A binder for this site on dihydrofolate reductase faced a mixed surface: aromatic rings and prolines lay among lysines, acidic side chains and exposed loop backbone. Covering the greasy parts of such a surface risks taking water away from the polar groups beside them. Every structure and outcome here came from computation, with no binding tested in the lab.

Target sequence: MTEIIAIAAVAKNNVIGKEGKIPWYIKEDFEHFKRLTIGHSCIMGMNTYESLPTKPLPKRENIVLTFDKDYNPSGTVVRHSFKEALDHCKGKDKVFICGGASVYKLGMEVADRLEITHIDKDYDGDTYFPKIDLDKWEVSDKEDHDQYSFVSYSRKHSI

Starting minibinder, 63 residues: QPSMIFPYDIDEDDRKNPERLMAFLASLMKQLKNDDLSEEERRDLKEDAKYIFARIMELLEQQ

Structure prediction before any mutation:
Amino acid sequence: MTEIIAIAAVAKNNVIGKEGKIPWYIKEDFEHFKRLTIGHSCIMGMNTYESLPTKPLPKRENIVLTFDKDYNPSGTVVRHSFKEALDHCKGKDKVFICGGASVYKLGMEVADRLEITHIDKDYDGDTYFPKIDLDKWEVSDKEDHDQYSFVSYSRKHSI
Amino acid sequence: QPSMIFPYDIDEDDRKNPERLMAFLASLMKQLKNDDLSEEERRDLKEDAKYIFARIMELLEQQ
């Protein structure tokens, strides 16, 4: 069974982006993202993919969601619905949901786990992470640092 | 996350490709315009940009 994981860094005021870019520069979080995702599939929206400084992400399968039927950058797997992207990932160990906001909203409906970096500072931005409903999600691990924490959430079961 | 790449996530082939390094440097230089960066974030970004620039110049001299 493929584990579906949403991964994001989120400011204290819930911002994840400004004008298509992340508004912070935290090297430890960039390394955390790489460490967790290397060797796996990453599902992202077209706007997120186009915002990457170098693309595709090295040593990861880059799965790009778009309605644009003519969009087909080299080195990517393009799919036109979230269901089609997940169907592509059947039989894999893990798949990571890497944004943006609309893809996170879809991914959180089916994700087994959230890997969230909670940044202890507000940033000005125009894009926000979906609400983490603590009736549905519980903290399963936490690694505290001075200016941020790496927090794992597991989906609660009905029992 | 919109941007998830920074100097230490680029692979061995990227490190030998001045065009890809130039694209990465351009992204870093754009991010320096963000007034919300802390002094430490700005310092780290500048150091990474200097590193990438030096690598590009080294590669272009070899061509």
């Amino acid at each position: 069974m493929t584990e579906i994981i949403a991964i994001a860094a989120v400011a204290k005021n819930n911002v994840i982006g400004k004008e298509g870019k992340i508004p912070w520069y935290i090297k430890e979080d960039f390394e955390h993202f790489k460490r967790l995702t290397i060797g796996h599939s990453c599902i992202m929206g077209m706007n997120t993919y186009e915002s990457l400084p170098t693309k595709p992400l090295p040593k990861r399968e880059n799965i790009v969601l778009t309605f644009d039927k003519d969009y087909n950058p080299s080195g990517t797997v393009v799919r036109h619905s979230f269901k089609e992207a997940l169907d592509h990932c059947k039989g894999k160990d893990k798949v990571f949901i890497c944004g943006g906001a609309s893809v996170y909203k879809l991914g959180m409906e089916v994700a087994d786990r959230l890997e969230i970096t909670h940044i202890d500072k507000d940033y000005d931005g125009d894009t926000y992470f979906p609400k983490i409903d603590l009736d549905k999600w519980e903290v399963s691990d936490k690694e505290d640092h001075d200016q941020y924490s790496f927090v794992s959430y597991s989906r609660k079961h009905s029992i | 996350q919109p941007s998830m790449i920074f100097p230490y996530d680029i692979d061995e082939d990227d490190r030998k490709n001045p065009e890809r390094l130039m694209a990465f440097l351009a992204s870093l230089m754009k991010q320096l315009k963000n007034d919300d960066l802390s002094e430490e974030e700005r310092r780290d970004l500048k150091e990474d940009a200097k590193y990438i620039f030096a690598r590009i110049m080294e590669l272009l001299e070899q061509q």

In the starting model, the binder's N-terminal loop reached target F30, K34 and P58. Its second helix lay against target P53 and the I22 to Y25 loop, while its third met target Y25 and K27. Each variant was compared with the baseline, the best design up to that point.

## Variant 1: E12M/S27A/D36P

E12M/S27A/D36P ranked lower and was dropped. No reliable bound structure emerged, leaving the cause uncertain. Binder S27 had rested on target P53, and binder D36 had hydrogen-bonded to target K121 and D124. Proline, rigid and lacking a backbone NH, may have disturbed that loop.

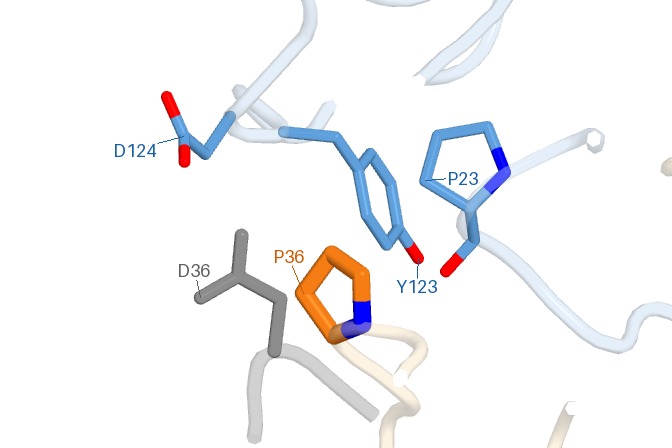
D36P overlaid on the earlier pose near target P23, Y123 and D124, with the old side chain gray, the new one orange and target residues blue. Dashes in these pictures mark polar contacts in a single prediction; only those that persist from model to model count as bonds in the text.

## Variant 2: N34M

The predicted effect of N34M was neutral, so asparagine stayed. This binder loop position traded a hydrogen bond to the backbone of target P23 for packing against target K21, I22 and P23. The gain and loss may have roughly canceled.

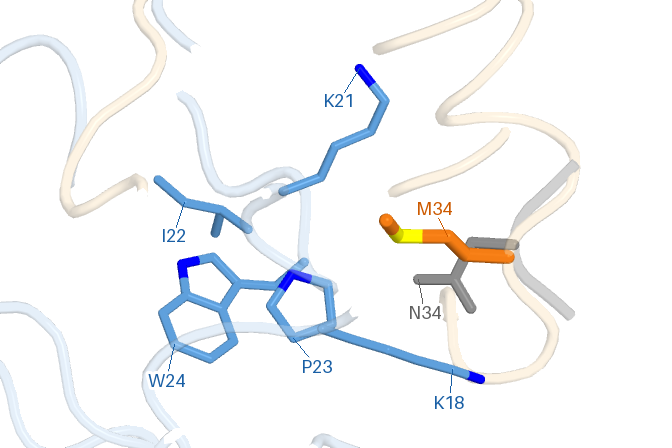
N34M beside target K18, K21, I22, P23 and W24.

## Variant 3: Q1N/E12K/R20K

Q1N/E12K/R20K was computed to be unfavorable, and the binder could not be placed with confidence. Of these binder residues, only R20 in helix 2 had held a steady contact, a hydrogen bond to the backbone of target K55. The shorter lysine may have struggled to reproduce it.

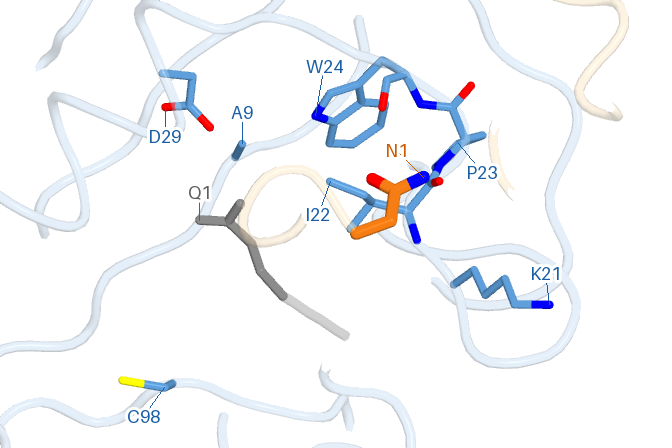
Q1N overlaid on the earlier pose, with target residues including K21, I22, P23 and W24.

## Variant 4: Q31W

With Q31W the modelled interface improved, giving a new baseline. Glutamine in binder helix 2 had hydrogen-bonded to the backbone of target I22 and W24. Tryptophan preserved that bonding and added packing against both residues and target Y25 and F30. Its large ring, which carries an NH donor, apparently suited a patch with both aromatic and polar groups.

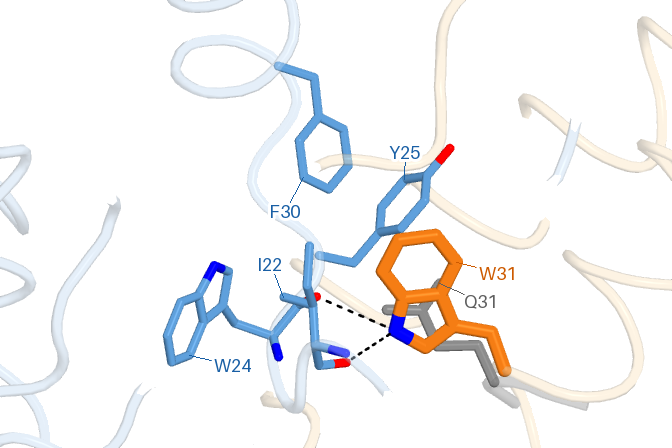
Q31W among target I22, W24, Y25 and F30.

## Variant 5: I5R/D9A/D11G

The predicted effect of I5R/D9A/D11G was strongly negative, with no dependable complex to inspect. In the binder's N-terminal loop, I5 had touched target L52, D9 had formed a salt bridge with target R60, and D11 had met target P58. Removing acids and adding arginine plausibly suited this basic region poorly.

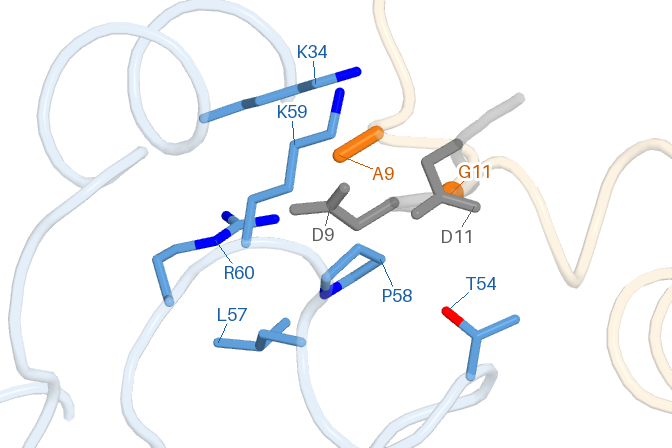
D9A and D11G overlaid on the earlier pose near target K34, P58, K59 and R60.

## Variant 6: P7I/K30L/E41K

P7I/K30L/E41K ranked far lower, and its placement was uncertain. Binder P7 had packed against target F30 and P53, while E41 in helix 3 had hydrogen-bonded to target Y123 and the Y25 backbone. A lysine side chain cannot accept hydrogen bonds, one possible cause among several.

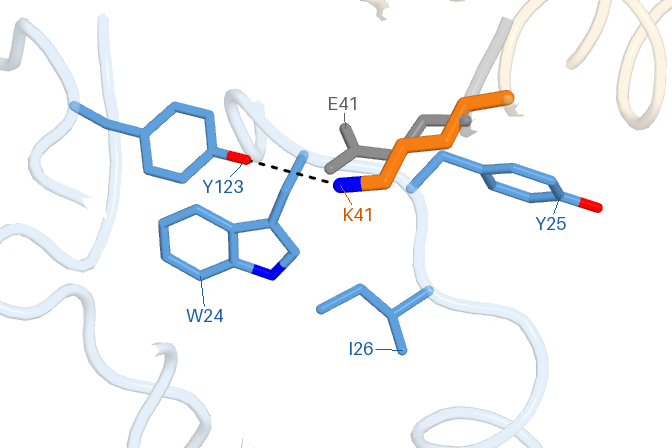
E41K with target W24, Y25, I26 and Y123.

## Variant 7: D14L/A23V/L28K

D14L/A23V/L28K was computed to be highly unfavorable and yielded no trustworthy pose. Binder D14 and A23 had only grazed the target, but L28 in helix 2 had leaned on target Y25. Burying a charge there could have been costly, although this mutation was not tried alone.

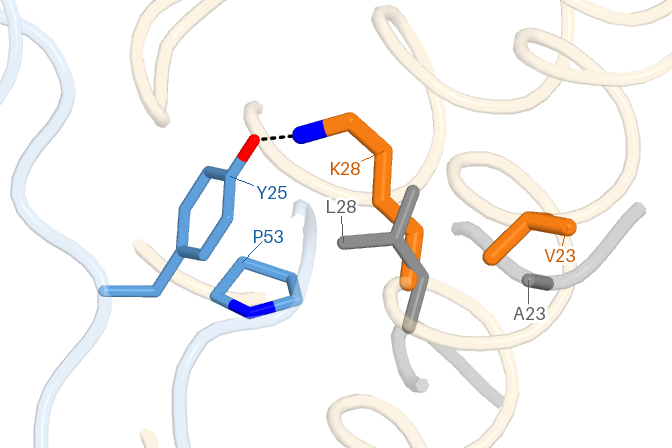
L28K and A23V with target Y25 and P53.

## Variant 8: A23V/K30D/E41Q

A23V/K30D/E41Q ranked higher, and all three mutations were carried forward. Binder K30 had sat near the like charge of target K21, and aspartate turned that likely repulsion into a salt bridge. Binder Q41 kept the hydrogen bonds of glutamate, while V23 still only brushed target P53. The charge reversal was an appealing explanation, but it was not isolated, and the pose also shifted.

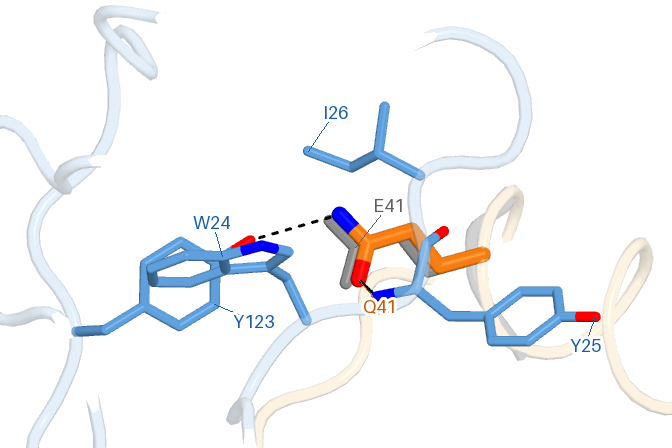
E41Q with target W24, Y25, I26 and Y123.

## Variant 9: P7E

The modelled interface deteriorated with P7E. The binder's loop proline had lain against target K27, F30 and E31, whereas glutamate offered only a backbone hydrogen bond to target K34. That bond evidently did not repay the lost packing.

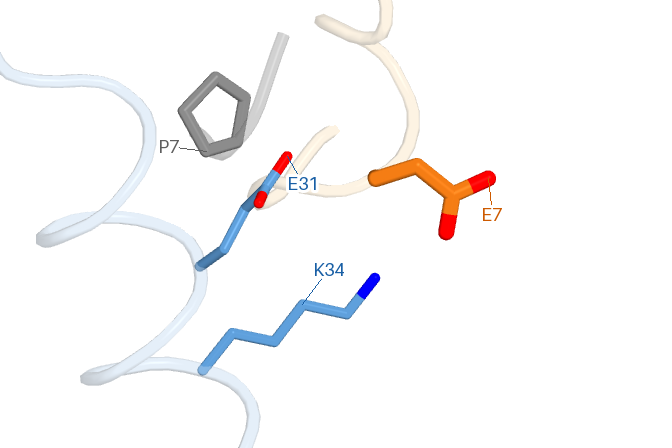
P7E near target E31 and K34, with the old binder overlaid on the new pose.

## Variant 10: Y8V/S27E/D30M

Y8V/S27E/D30M had a negative predicted effect and left the binding geometry unresolved. It removed the binder ring that had covered target F30 and P53, put a charge where serine had touched that same proline, and took away the acidic partner of target K21. Any of these could have contributed.

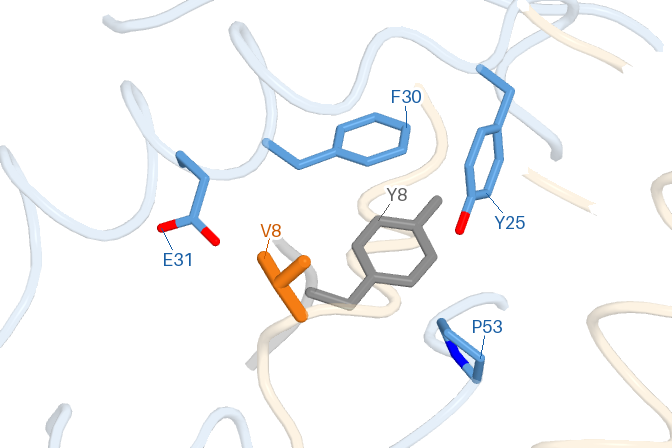
Y8V with target Y25, F30, E31 and P53.

## Variant 11: P7R/L28M/Q41L

P7R/L28M/Q41L ranked much lower, without a credible docked structure. Leucine could not supply the side-chain hydrogen bonding of binder Q41 near target Y25 and Y123. Arginine also replaced the compact binder P7 close to target K27, possibly adding repulsion.

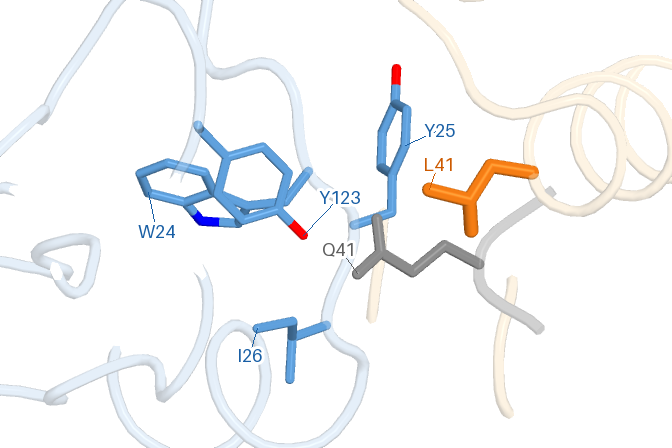
Q41L with target W24, Y25, I26 and Y123.

## Variant 12: D9I/D36Q/L45V

The predicted effect of D9I/D36Q/L45V was strongly positive, and it became the baseline. Binder position 9 gave up its salt bridge with target R60 and settled as isoleucine on target F30 and P53, while binder D11 gained a salt bridge with target K59. Binder Q36 lost aspartate's pairing with target K18, but replaced a like-charge encounter with target D124 by a hydrogen bond to its backbone. Binder V45 stayed on target Y25. Better hydrophobic matching and relief of repulsion may both have helped.

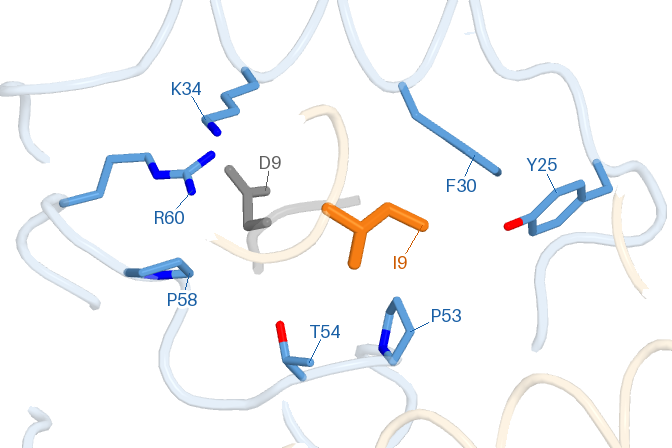
D9I with target residues including F30, P53, P58 and R60.

## Variant 13: F24V

F24V was computed to be unfavorable. Phenylalanine in binder helix 2 had covered target P53 and T54, but valine scarcely reached the threonine. The pose moved and binder I9 lost contact with target F30, suggesting that the large ring also helped position the N-terminal loop.

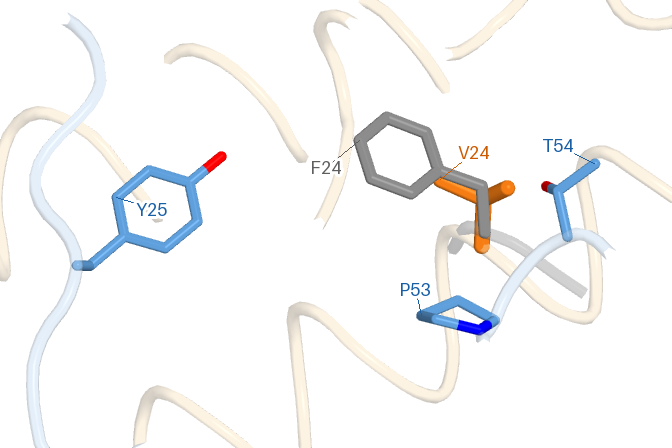
F24V beside target Y25, P53 and T54.

## Variant 14: Y8I/W31K/Q36K

Y8I/W31K/Q36K ranked far lower, and no convincing complex was predicted. Binder Y8 and W31 had both contacted target F30, and binder Q36 had bonded to the backbone of target D124. Losing both rings probably stripped away useful packing, though the individual effects could not be separated.

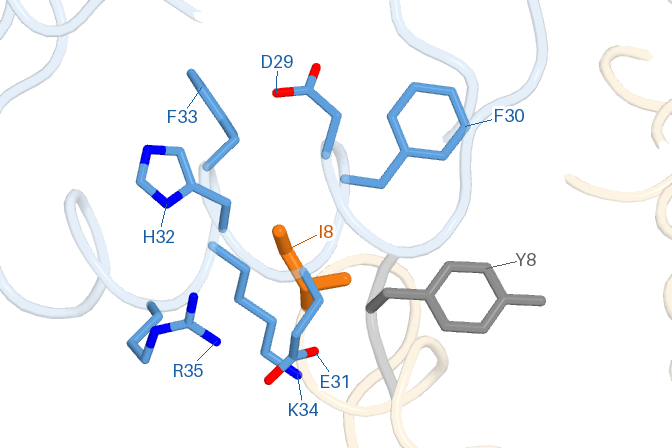
Y8I overlaid on the earlier pose beside target D29 through R35.

## Variant 15: D30Y/N34D/D48E

The modelled interface deteriorated sharply with D30Y/N34D/D48E. Binder Y30 touched target K21 without a salt bridge, and binder D34 lost the hydrogen bond to the backbone of target P23, presumably for lack of a donor. Binder E48 still paired with target K27 but no longer bonded to Y25. The pose shifted too, drawing binder Y8 off target K27 and F30.

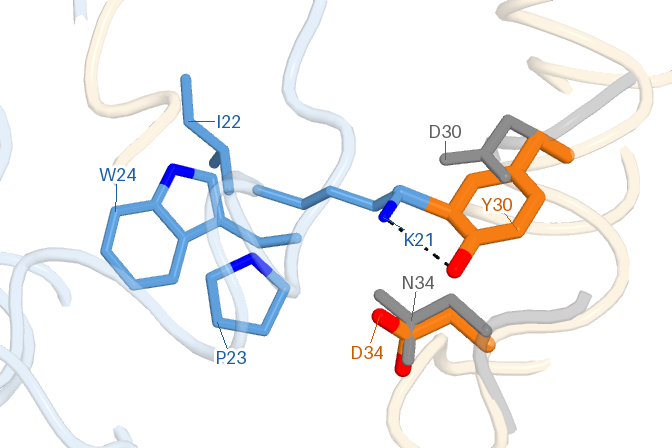
N34D and D30Y along target K21, I22, P23 and W24.

## Variant 16: I5T/F6V/Y8H

I5T/F6V/Y8H was computed to be favorable and became the baseline. Binder positions 5 and 6 had no stable target contact before or after. Binder H8 retained only target E31 among tyrosine's partners, and binder P7 lost its backbone hydrogen bond to target K34. The contacts did not explain the gain.

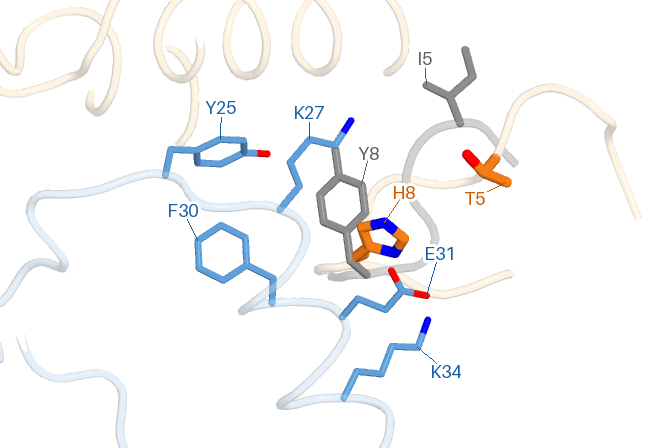
Y8H and I5T with target Y25, K27, F30, E31 and K34.

## Variant 17: W31F/L37F/D44E

W31F/L37F/D44E had a large negative predicted effect, and the pose was unreliable. Phenylalanine lacks the ring NH of binder W31, which may have mattered beside the backbone of target I22 and W24. Enlarging binder L37 against target W24, or binder D44 against target Y25 and K27, might also have caused crowding.

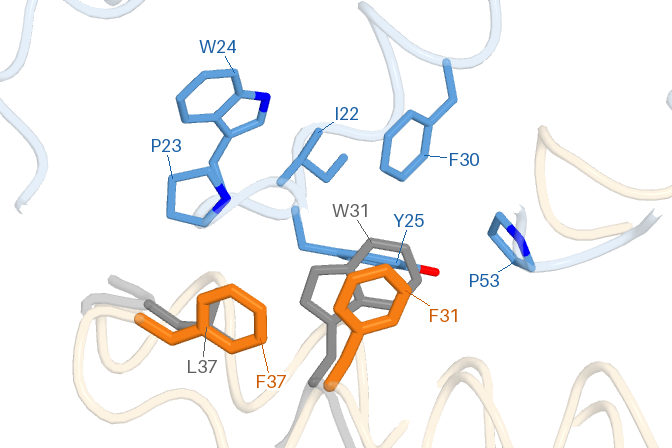
W31F and L37F with target I22 through Y25, F30 and P53.

## Variant 18: I9M/D13E/D48Y

I9M/D13E/D48Y ranked much lower. Binder M9 kept isoleucine's partners and added target Y25, but binder E13 lost the salt bridge to target K59. In helix 3, Y48 gave up both the salt bridge to target K27 and the hydrogen bond to target Y25. These polar losses probably outweighed the contacts gained elsewhere.

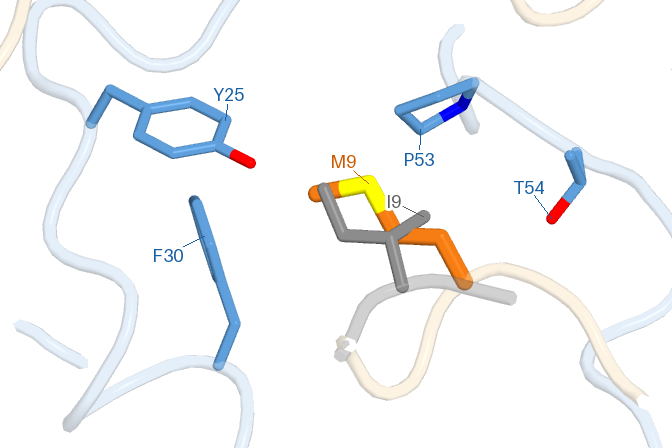
I9M among target Y25, F30, P53 and T54.

## Variant 19: H8A/I10T/F24Q

H8A/I10T/F24Q was computed to be strongly unfavorable. Binder A8 touched target F30 and E31, but T10 lost its backbone hydrogen bond to target K34, and binder D13 parted from target K59. Binder Q24 bonded to target T54 while leaving P53. As with F24V, uncovering that proline may have been costly.

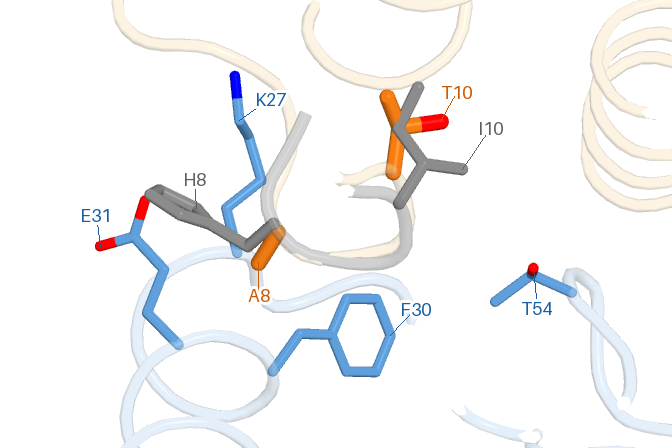
H8A and I10T with target K27, F30, E31 and T54.

## The resulting design

Variant 16 was the best overall and ranked far higher than the start, with a confidently predicted interface. It carried I5T/F6V/Y8H/D9I/A23V/K30D/Q31W/D36Q/E41Q/L45V.

Final sequence: QPSMTVPHIIDEDDRKNPERLMVFLASLMDWLKNDQLSEEQRRDVKEDAKYIFARIMELLEQQ

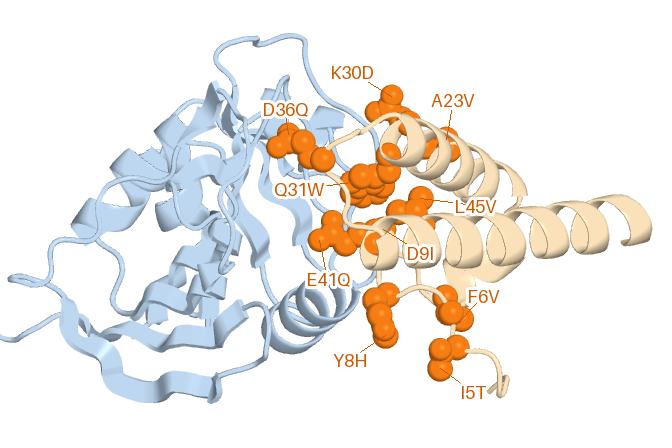
The final complex, with the target pale blue, the binder pale orange and side chains that differ from the start as orange spheres.

The predictions favored a hydrophobic center over target Y25, F30 and P53. The clearest evidence, from single mutations, supported tryptophan at binder position 31, combining packing with hydrogen bonds to the target backbone, and a large ring at position 24. Binder I9, L28 and V45 completed that surface.

Around it, the favored designs placed binder acids opposite target lysines: D30 at K21, D48 at K27, and D11 and D13 at K59. Neutral amides at binder positions 34, 36 and 41 bonded to the backbone of target P23, D124 and Y25, respectively. These preferences came mostly from combined mutations and were less certain, and position 34 also tolerated methionine.

The models argued against shrinking the binder's rings at positions 24 and 31, putting charges into the hydrophobic center, and replacing the short acids that faced target lysines with bulky neutral side chains.